Side-chain replacements in a nanobody against intercellular adhesion protein R

The target is intercellular adhesion protein R from Enterobacterales, perhaps one domain of it: MTQSVTENGTRGPAGHNVRDQIVDAAMQHFAHYGYEKTTVSDLARAIGFSKAYIYKFFESKQAIGEVICSTRLAMIMQHVEVAIADAPGASEQLRRLFRTLSVTGTELFFHERKTL
The starting binder is a nanobody, numbered here sequentially along its chain: QVQLQESGGGLVQPGGSLRLSCAASGSILSNYAIGWYRQAPGKQREPVAISASDGIATYAEPVKGRFTISRDNAQNKVYLQMNSLKPEDTAVYYCWLMYSSSGNESWGQGTQVTVSS

Structure prediction before any mutation:
């Protein structure tokens, strides 16, 4: 099964973008239906790929879940970086760090629990 | 890769407003982090605002209450509304994007904002 490849895209493969599309679909489905109830076939159907094509990028549903976790952590760290960038000292940095973690970290943990 | 192009910079008096726009050449997926950085003369580039997939926007303290980031993923656009501008806001403003799965970054070329009487 051949995916369409643009003539201009032969040098710069879209694998980068395809991984991001798969991760985006998985984040939405895990949040809505839960991790256990979402299959790789469900994700493939949601974005118009074959299951085999998804497995070119991720070896398992667990591998997708691991990328989702690291992505959410990276997003949290970006929020922290902005919040503390101009803090005048360590006490204020710690206050902003914990406040930011309190707001952003809650989303990371509760989506997984919905699915048990 | 997504290419970013800023517009809307210029000269404005203190207390004035500007709206910066950033056009992306490709899709801005909802799980990308996008934002604005700035660099004043003689200073290091610093974050101004970010918007991430969690629907949370975070602002650097000097701009809170005055600047607002927004994103229109359908039109591949990001905005920074800047109100109550001060001379200290004078800088080159850069649009920025971080890809979700790789953490790679894309940067715009920058747009000059000058706040002077």
């Amino acid at each position: 099964m051949t995916q369409s490849v643009t003539e201009n895209g032969t040098r710069g493969p879209a694998g980068h973008n395809v991984r991001d599309q798969i991760v985006d679909a998985a984040m939405q489905h895990f949040a809505h239906y839960g991790y256990e109830k979402t299959t790789v076939s469900d994700l493939a159907r949601a974005i118009g790929f074959s299951k085999a094509y998804i497995y070119k990028f991720f070896e398992s549903k667990q591998a997708i879940g691991e990328v989702i976790c690291s992505t959410r952590l990276a997003m949290i760290m970006q929020h922290v970086e902005v919040a503390i960038a101009d803090a005048p000292g360590a006490s204020e940095q710690l206050r902003r760090l914990f406040r930011t973690l309190s707001v952003t970290g809650t989303e990371l943990f509760f989506h997984e629990r919905k699915t048990l | 890769q997504v290419q970013l192009q800023e517009s809307g910079g210029g000269l404005v008096q203190p207390g004035g407003s500007l709206r910066l726009s950033c056009a992306a050449s490709g899709s801005i997926l909802s799980n990308y982090a996008i934002g604005w950085y700035r660099q004043a003369p003689g200073k290091q580039r610093e974050p101004v605002a970010i918007s991430a997939s969690d629907g949370i926007a975070t602002y650097a303290e000097p701009v809170k209450g005055r600047f607002t980031i927004s994103r229109d993923n359908a039109q591949n656009k990001v905005y920074l509304q800047m109100n109550s501008l001060k001379p200290e806001d004078t800088a080159v403003y850069y649009c920025w994007l971080m890809y979700s799965s790789s953490g790679n970054e894309s940067w715009g070329q920058g747009t000059q904002v000058t706040v002077s009487s």

Every structure and every verdict on binding below comes from computation, not from the laboratory.

What does one extra methyl group do in the third binding loop (CDR3)? The first round makes the replacement Ser100→Thr. In the starting design, Ser100 hydrogen-bonds to the target's Asp20, and its backbone bonds to the target's Thr71. The change is expected to leave affinity about the same, so the starting design stays the best design so far. Thr100 keeps both bonds and adds packing on Thr71. That small extra contact probably counts for little.

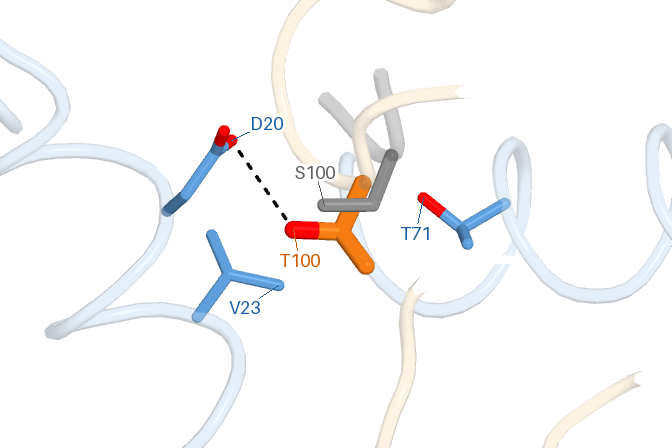
Ser100→Thr, with the old side chain gray, the new one orange and the target's Asp20, Val23 and Thr71 blue. Each close-up shows one of several predicted models, with close polar atoms joined by dashes; a bond that most other predictions lack is treated as absent in the text.

What if four positions change together, as Leu29→Phe + Ser30→Arg + Ala33→Leu + Ser101→Ala? The first three lie in CDR1, the last in CDR3. Leu29 packs on the target's Asp20 and Gln21, Ser30 hydrogen-bonds to Asp24, Ala33 only grazes Met75, and Ser101 bonds to Asp20 through both side chain and backbone. The set is expected to enhance affinity, and it is carried forward. Phe29 now also reaches Asp24, Arg30 packs on Gln28, Leu33 covers Met75, Gln78 and His79, and Ala101 rests on Arg19, Asp20 and Val23. Broader nonpolar contact may outweigh the lost polar bonds, though the four effects can't be separated.

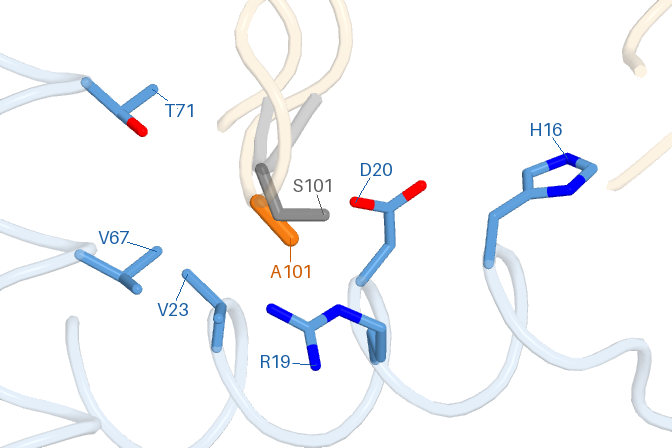
Ser101→Ala beside the target's His16, Arg19, Asp20, Val23, Val67 and Thr71.

Does position 100 need its hydroxyl? This round tries Ser100→Ala. In the best design so far, Ser100 no longer bonds to Asp20 and keeps only a backbone hydrogen bond to the target's Thr71. The replacement is expected to enhance affinity and becomes part of the best design so far. Ala100 gives up the backbone bond and packs on Met75. Nearby, Asn31 gains a hydrogen bond to Asp20, and the binder's Glu61 forms a salt bridge with the target's Arg99. A small nonpolar side chain plausibly suits Met75 better than a hydroxyl does.

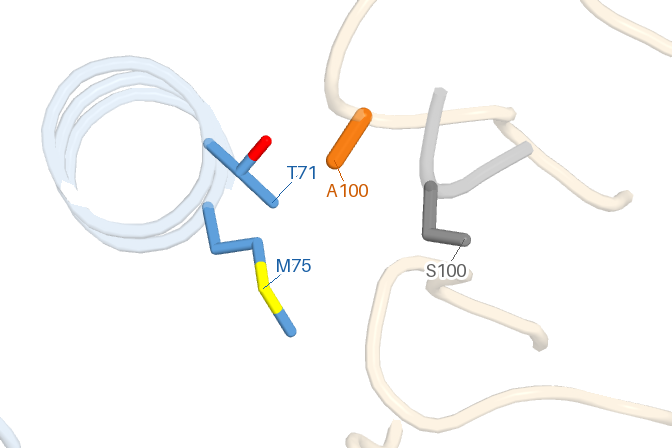
Ser100→Ala, with the old binder laid onto the new pose, near the target's Thr71 and Met75.

Can the same spot hold a long, charged side chain? Here Ala100→Arg replaces the alanine that packs on the target's Met75. The change is expected to reduce affinity by a large margin, and Ala100 stays. The packing on Met75 disappears, and Arg100 comes close to the target's Arg19. Two positive charges side by side probably repel each other.

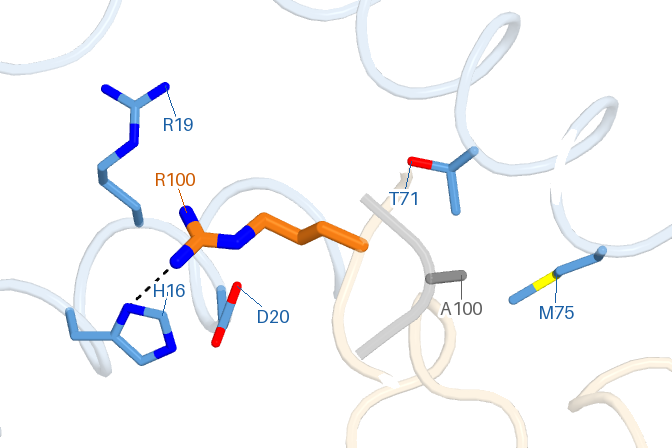
Ala100→Arg near the target's His16, Arg19, Asp20, Thr71 and Met75.

What happens at the edge of CDR2 with Ala57→Thr? Ala57 has only a slight contact with the target's His79. Affinity is expected to stay about the same, and the best design so far is unchanged. Thr57 makes no lasting contact with the target, which fits a position that contributes little either way.

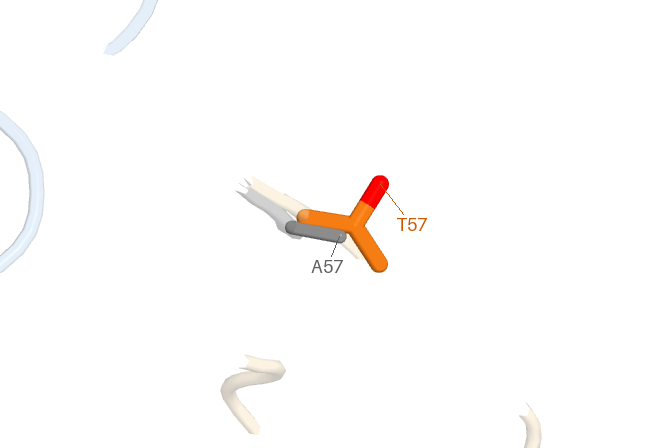
Ala57→Thr, where no target residue is close enough to be drawn.

How do four replacements across CDR2 and CDR3 fare together: Thr58→Glu + Tyr59→Phe + Met98→Ile + Ala100→Met? Thr58 hydrogen-bonds to the target's His79 and packs on His79, Val82 and Ala83. Tyr59 lightly touches Val82 and Ala83, Met98 packs on Gln78, and Ala100 on Met75. The set is expected to reduce affinity greatly, and none of it is kept. The model no longer finds a dependable placement for the binder, so there are no new contacts to read, and the blame can't be divided among the four.

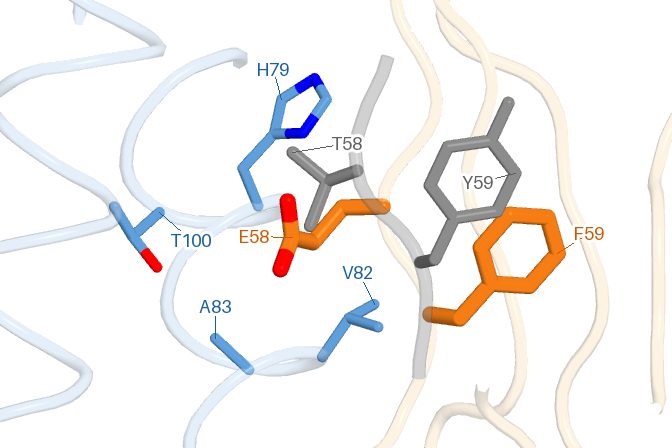
Thr58→Glu and Tyr59→Phe near the target's His79, Val82, Ala83 and Thr100.

What if CDR1 and CDR2 change at once, through Arg30→Gln + Asn31→Val + Ala52→Leu + Ala57→Pro? Arg30 forms a salt bridge with the target's Asp24 and packs on Met27 and Gln28. Asn31 hydrogen-bonds to Asp20 and packs on Val23, while Ala52 and Ala57 make only faint contacts. This combination is expected to reduce affinity by a wide margin, so the best design so far stands. Again the predicted placement can't be trusted. Neutral Gln30 can't replace the charge pairing with Asp24, which may be part of the cause.

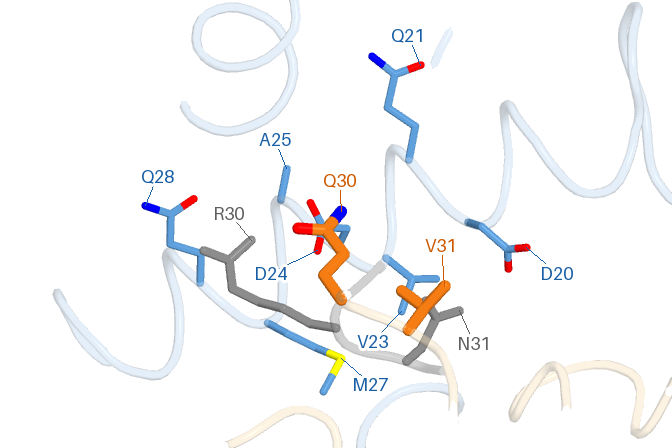
Arg30→Gln and Asn31→Val, laid onto the earlier design's pose, near the target's Asp20, Gln21, Val23, Asp24, Ala25, Met27 and Gln28.

And Tyr32→Ser + Asp54→Tyr + Thr58→Leu + Ala100→Leu? Tyr32 hydrogen-bonds to the target's Asp20 and packs on it. Asp54 sits near the target's Glu107, an apparently awkward pairing of like charges. Thr58 holds His79, and Ala100 packs on Met75. The round is expected to reduce affinity severely, and all four original residues remain. With no reliable placement, the contacts can't say which replacement matters most.

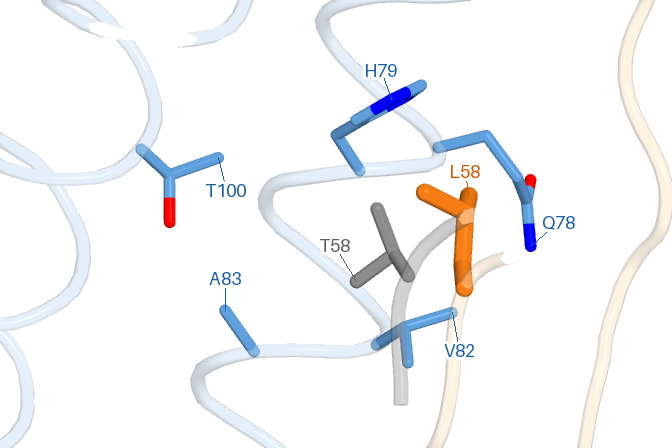
Thr58→Leu near the target's Gln78, His79, Val82, Ala83 and Thr100.

What do Arg30→His + Asn31→Met + Ile50→Thr + Ala52→Ile do? Arg30 and Asn31 hold the target's Asp24 and Asp20. Ile50 packs on Gln78, His79 and Val82, and Ala52 lightly meets Met75 and His79. The combination is expected to reduce affinity by a large amount and is dropped. No trustworthy pose remains. Polar Thr50 may suit this largely nonpolar contact less well than Ile50, but the set doesn't isolate it.

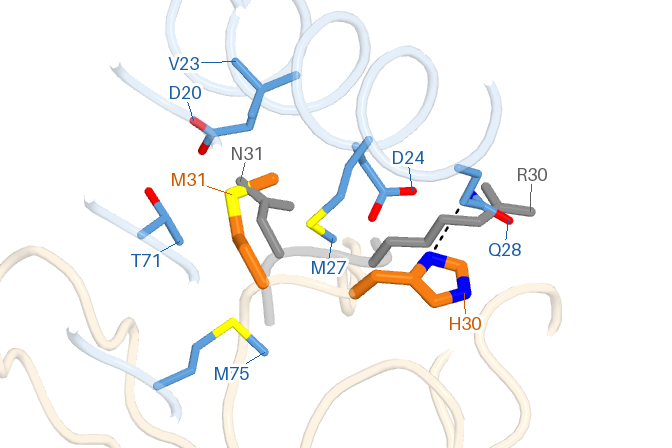
Arg30→His and Asn31→Met near the target's Asp20, Val23, Asp24, Met27, Gln28, Thr71 and Met75.

Can more nonpolar surface make up for lost polar contacts, with Arg30→Phe + Tyr32→Asp + Tyr99→Phe + Ala100→Leu? Arg30 pairs with the target's Asp24, Tyr32 bonds to Asp20, Tyr99 brushes Asp20, and Ala100 packs on Met75. The set is expected to reduce affinity, and the best design so far is kept. Leu100 does spread over Thr71, Ala74 and Met75, but Phe30 makes only faint contact, while Asp32 and Phe99 make none that last. Asp32 brings a negative charge toward negative Asp20, which probably doesn't help.

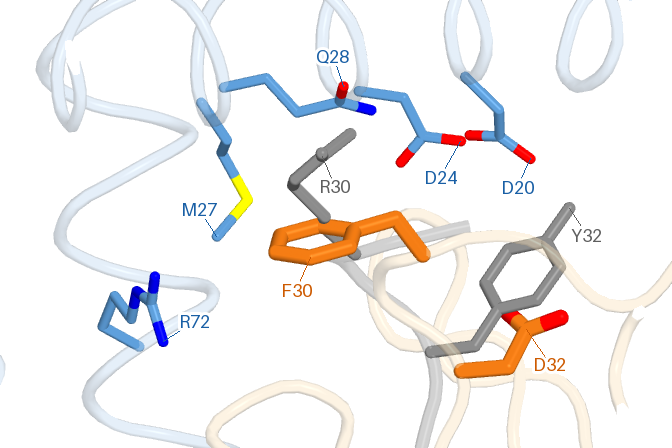
Arg30→Phe and Tyr32→Asp near the target's Asp20, Asp24, Met27, Gln28 and Arg72.

Is an aromatic ring useful in CDR3 at position 98? Met98→Phe replaces a side chain that packs on the target's Gln78. The change is expected to enhance affinity, and Phe98 joins the best design so far. It keeps Gln78 and adds Ala74, although the binder's Tyr37 loses a hydrogen bond to Gln78. The broader ring probably covers more of the helix surface.

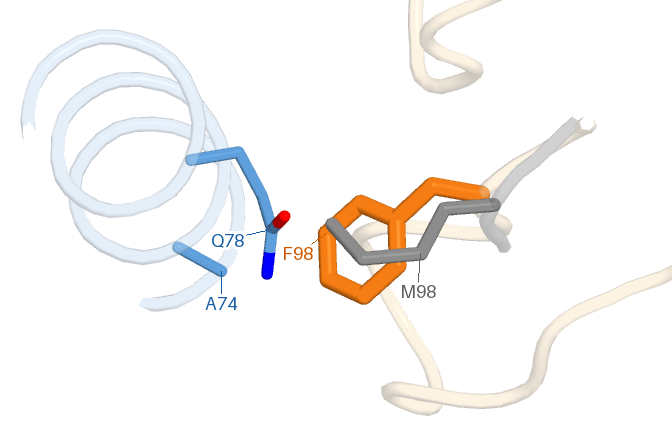
Met98→Phe near the target's Ala74 and Gln78.

Does removing a like-charge clash help? Asp54→Ser takes away the CDR2 carboxylate near the target's Glu107. The replacement is expected to reduce affinity by a large margin, so Asp54 stays. Ser54 makes no lasting contact. Over in CDR1, Phe29 loses its packing on Asp20 and Gln21, and Asn31 loses its bond to Asp20. The charge pattern would suggest the opposite result, and the contacts don't explain why the loss is so large.

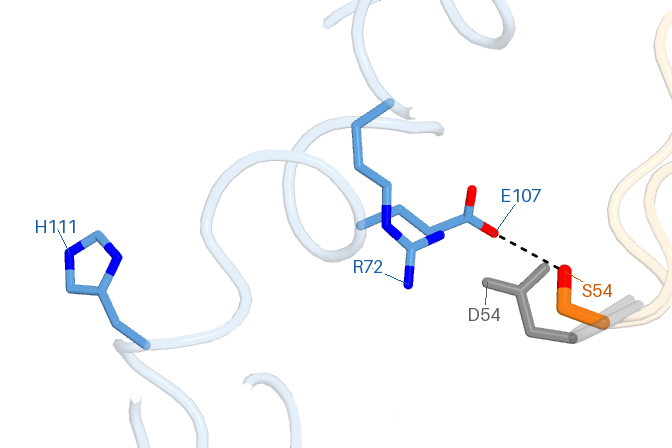
Asp54→Ser near the target's Arg72, Glu107 and His111.

How much depends on the ring at position 29? Phe29→Ser alters a residue that packs on the target's Asp20, Gln21 and Asp24. It is expected to reduce affinity, and Phe29 is retained. Ser29 hydrogen-bonds to Asp24, but the wide packing is gone, and Arg30 loses contacts with Asp24 too. One small polar side chain probably can't replace the ring's surface.

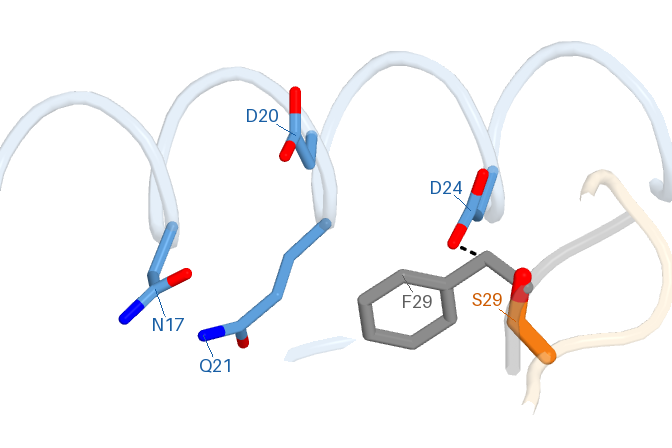
Phe29→Ser near the target's Asn17, Asp20, Gln21 and Asp24.

Can a residue without a lasting target contact still matter? Ser27→Gly tests this at the start of CDR1. It is expected to reduce affinity, and Ser27 stays. Gly27 grazes the target's Pro13, while Phe29 loses its packing on Asp20 and Gln21. Glycine's flexibility may loosen the loop that presents Phe29.

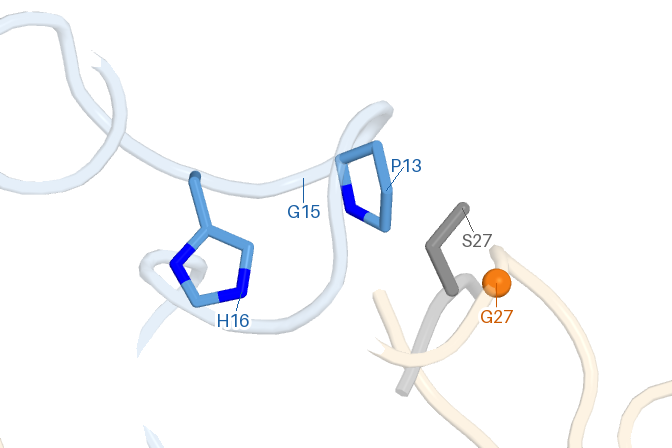
Ser27→Gly near the target's Pro13, Gly15 and His16.

What follows from Phe29→Gly + Arg30→Ser + Asp54→Pro + Ala57→Ile? Phe29 and Arg30 both pack on the target's Asp24, Asp54 sits near Glu107, and Ala57 has no lasting contact. Together the replacements are expected to reduce affinity, and the best design so far holds. Gly29 touches nothing steadily, Ser30 only brushes Gln28, and Tyr32 loses its bond to Asp20. Lost side-chain surface in CDR1 is a likely contributor, but the set hides each share.

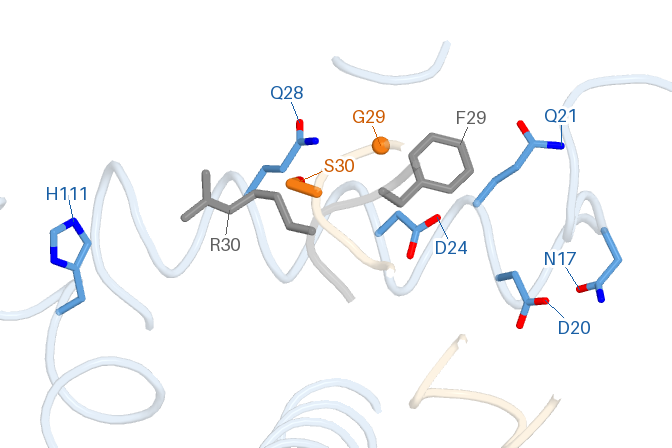
Arg30→Ser and Phe29→Gly near the target's Asn17, Asp20, Gln21, Asp24, Gln28 and His111.

Will another ring do at position 98? Phe98→His replaces the side chain that packs on the target's Ala74 and Gln78. It is expected to reduce affinity, so Phe98 remains. His98 keeps Gln78 but loses Ala74, perhaps because its ring is smaller and more polar.

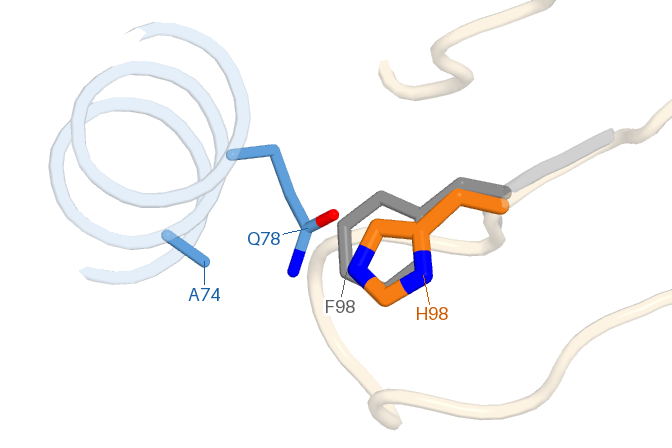
Phe98→His near the target's Ala74 and Gln78.

Would a larger ring at position 29 work alongside other changes, in Ser27→Ile + Phe29→Trp + Asn31→Gly + Ala57→Glu? Phe29 packs on the target's Asp20, Gln21 and Asp24, and Asn31 bonds to Asp20. Ser27 and Ala57 have no lasting contacts. The set is expected to reduce affinity and isn't adopted. Trp29 keeps Gln21 and Asp24 but not Asp20, and Gly31 makes only slight contacts. Tyr99 gains a bond to Asp20 as Tyr32 loses one. Gly31 has no side chain to bond with Asp20, a plausible part of the loss.

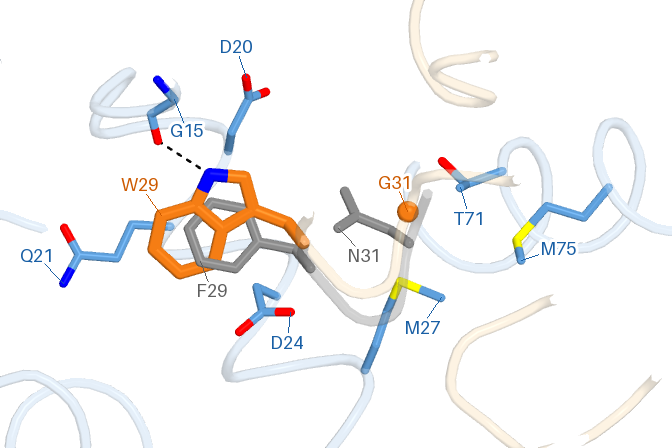
Phe29→Trp and Asn31→Gly near the target's Gly15, Asp20, Gln21, Asp24, Met27, Thr71 and Met75.

Is any nonpolar side chain good enough at position 50? Ile50→Met replaces the CDR2 residue packed on the target's Gln78, His79 and Val82. The change is expected to reduce affinity greatly, and Ile50 stays. The placement becomes unreliable. Both residues are nonpolar, so shape is the likelier issue: methionine is longer and more flexible.

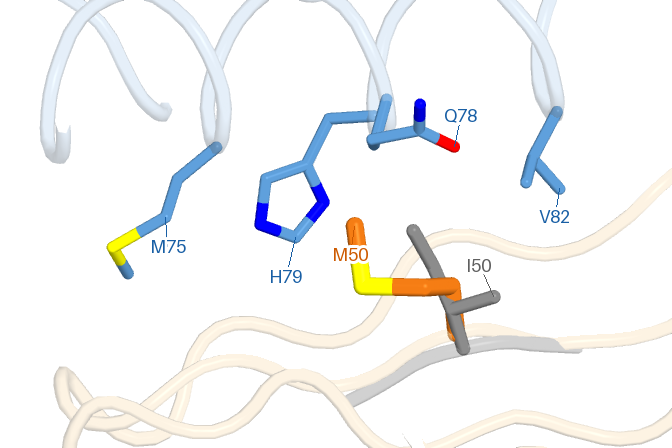
Ile50→Met near the target's Met75, Gln78, His79 and Val82.

Does a positive charge help beside Asp20? Asn31→Lys replaces the CDR1 residue that hydrogen-bonds to the target's Asp20 and packs on Val23. It is expected to reduce affinity by a large margin, and Asn31 is kept. No dependable pose survives. Opposite charges should attract, so charge doesn't explain the result; lysine's greater length may be the difficulty.

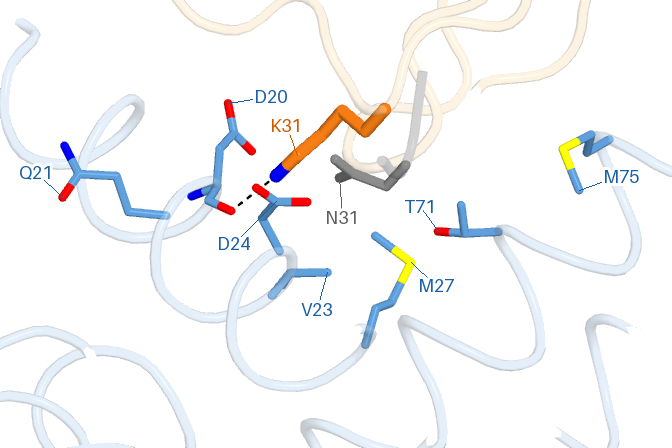
Asn31→Lys near the target's Asp20, Gln21, Val23, Asp24, Met27, Thr71 and Met75.

The best design overall is the one that carries Phe29, Arg30, Leu33, Phe98, Ala100 and Ala101, and it is expected to bind far more strongly than the starting design: QVQLQESGGGLVQPGGSLRLSCAASGSIFRNYLIGWYRQAPGKQREPVAISASDGIATYAEPVKGRFTISRDNAQNKVYLQMNSLKPEDTAVYYCWLFYAASGNESWGQGTQVTVSS

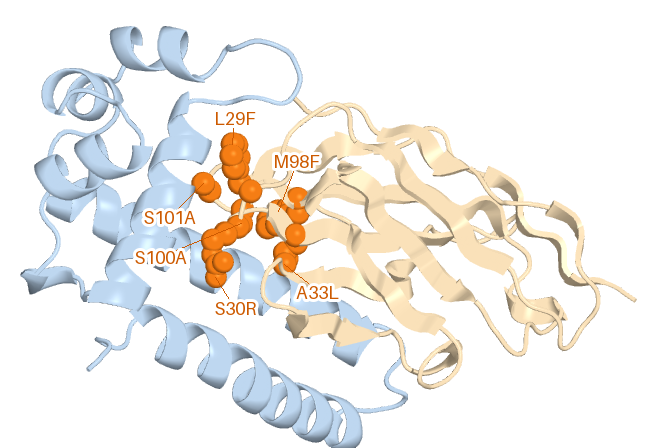
The whole final complex, with the target pale blue, the binder pale orange and the side chains that differ from the start as orange spheres.

What, then, does this target want from a binder? The predictions favor a CDR1 that meets the acidic stretch around the target's Asp20 and Asp24. Phe29 supplies broad packing, and serine alone there costs affinity. Asn31 should stay: lysine alone does great harm, and valine, methionine and glycine appear only in losing sets. Arg30 and Tyr32 also touch this acidic stretch, but they were changed only in company, so their own worth is less certain. Ser27 is better than glycine despite having no lasting contact.

Along the helix from Thr71 to Val82, the predictions favor fitted nonpolar side chains. Ile50 is preferred to methionine, and Phe98 to either methionine or histidine. Leu33 fits the same pattern, though it arrived with other replacements. Position 100 favors small, nonpolar alanine over serine, and arginine, near the target's Arg19, is strongly disfavored. Thr58 spans His79, Val82 and Ala83 and is best left alone, with the caution that it was altered only in sets.

Position 57 accepts threonine without apparent cost. Asp54 should be kept even though it faces Glu107, since serine alone is much worse for reasons the contacts don't reveal. The things to avoid are added positive charge near Arg19, loss of the ring at position 29, and the assumption that a similar or oppositely charged side chain will automatically fit.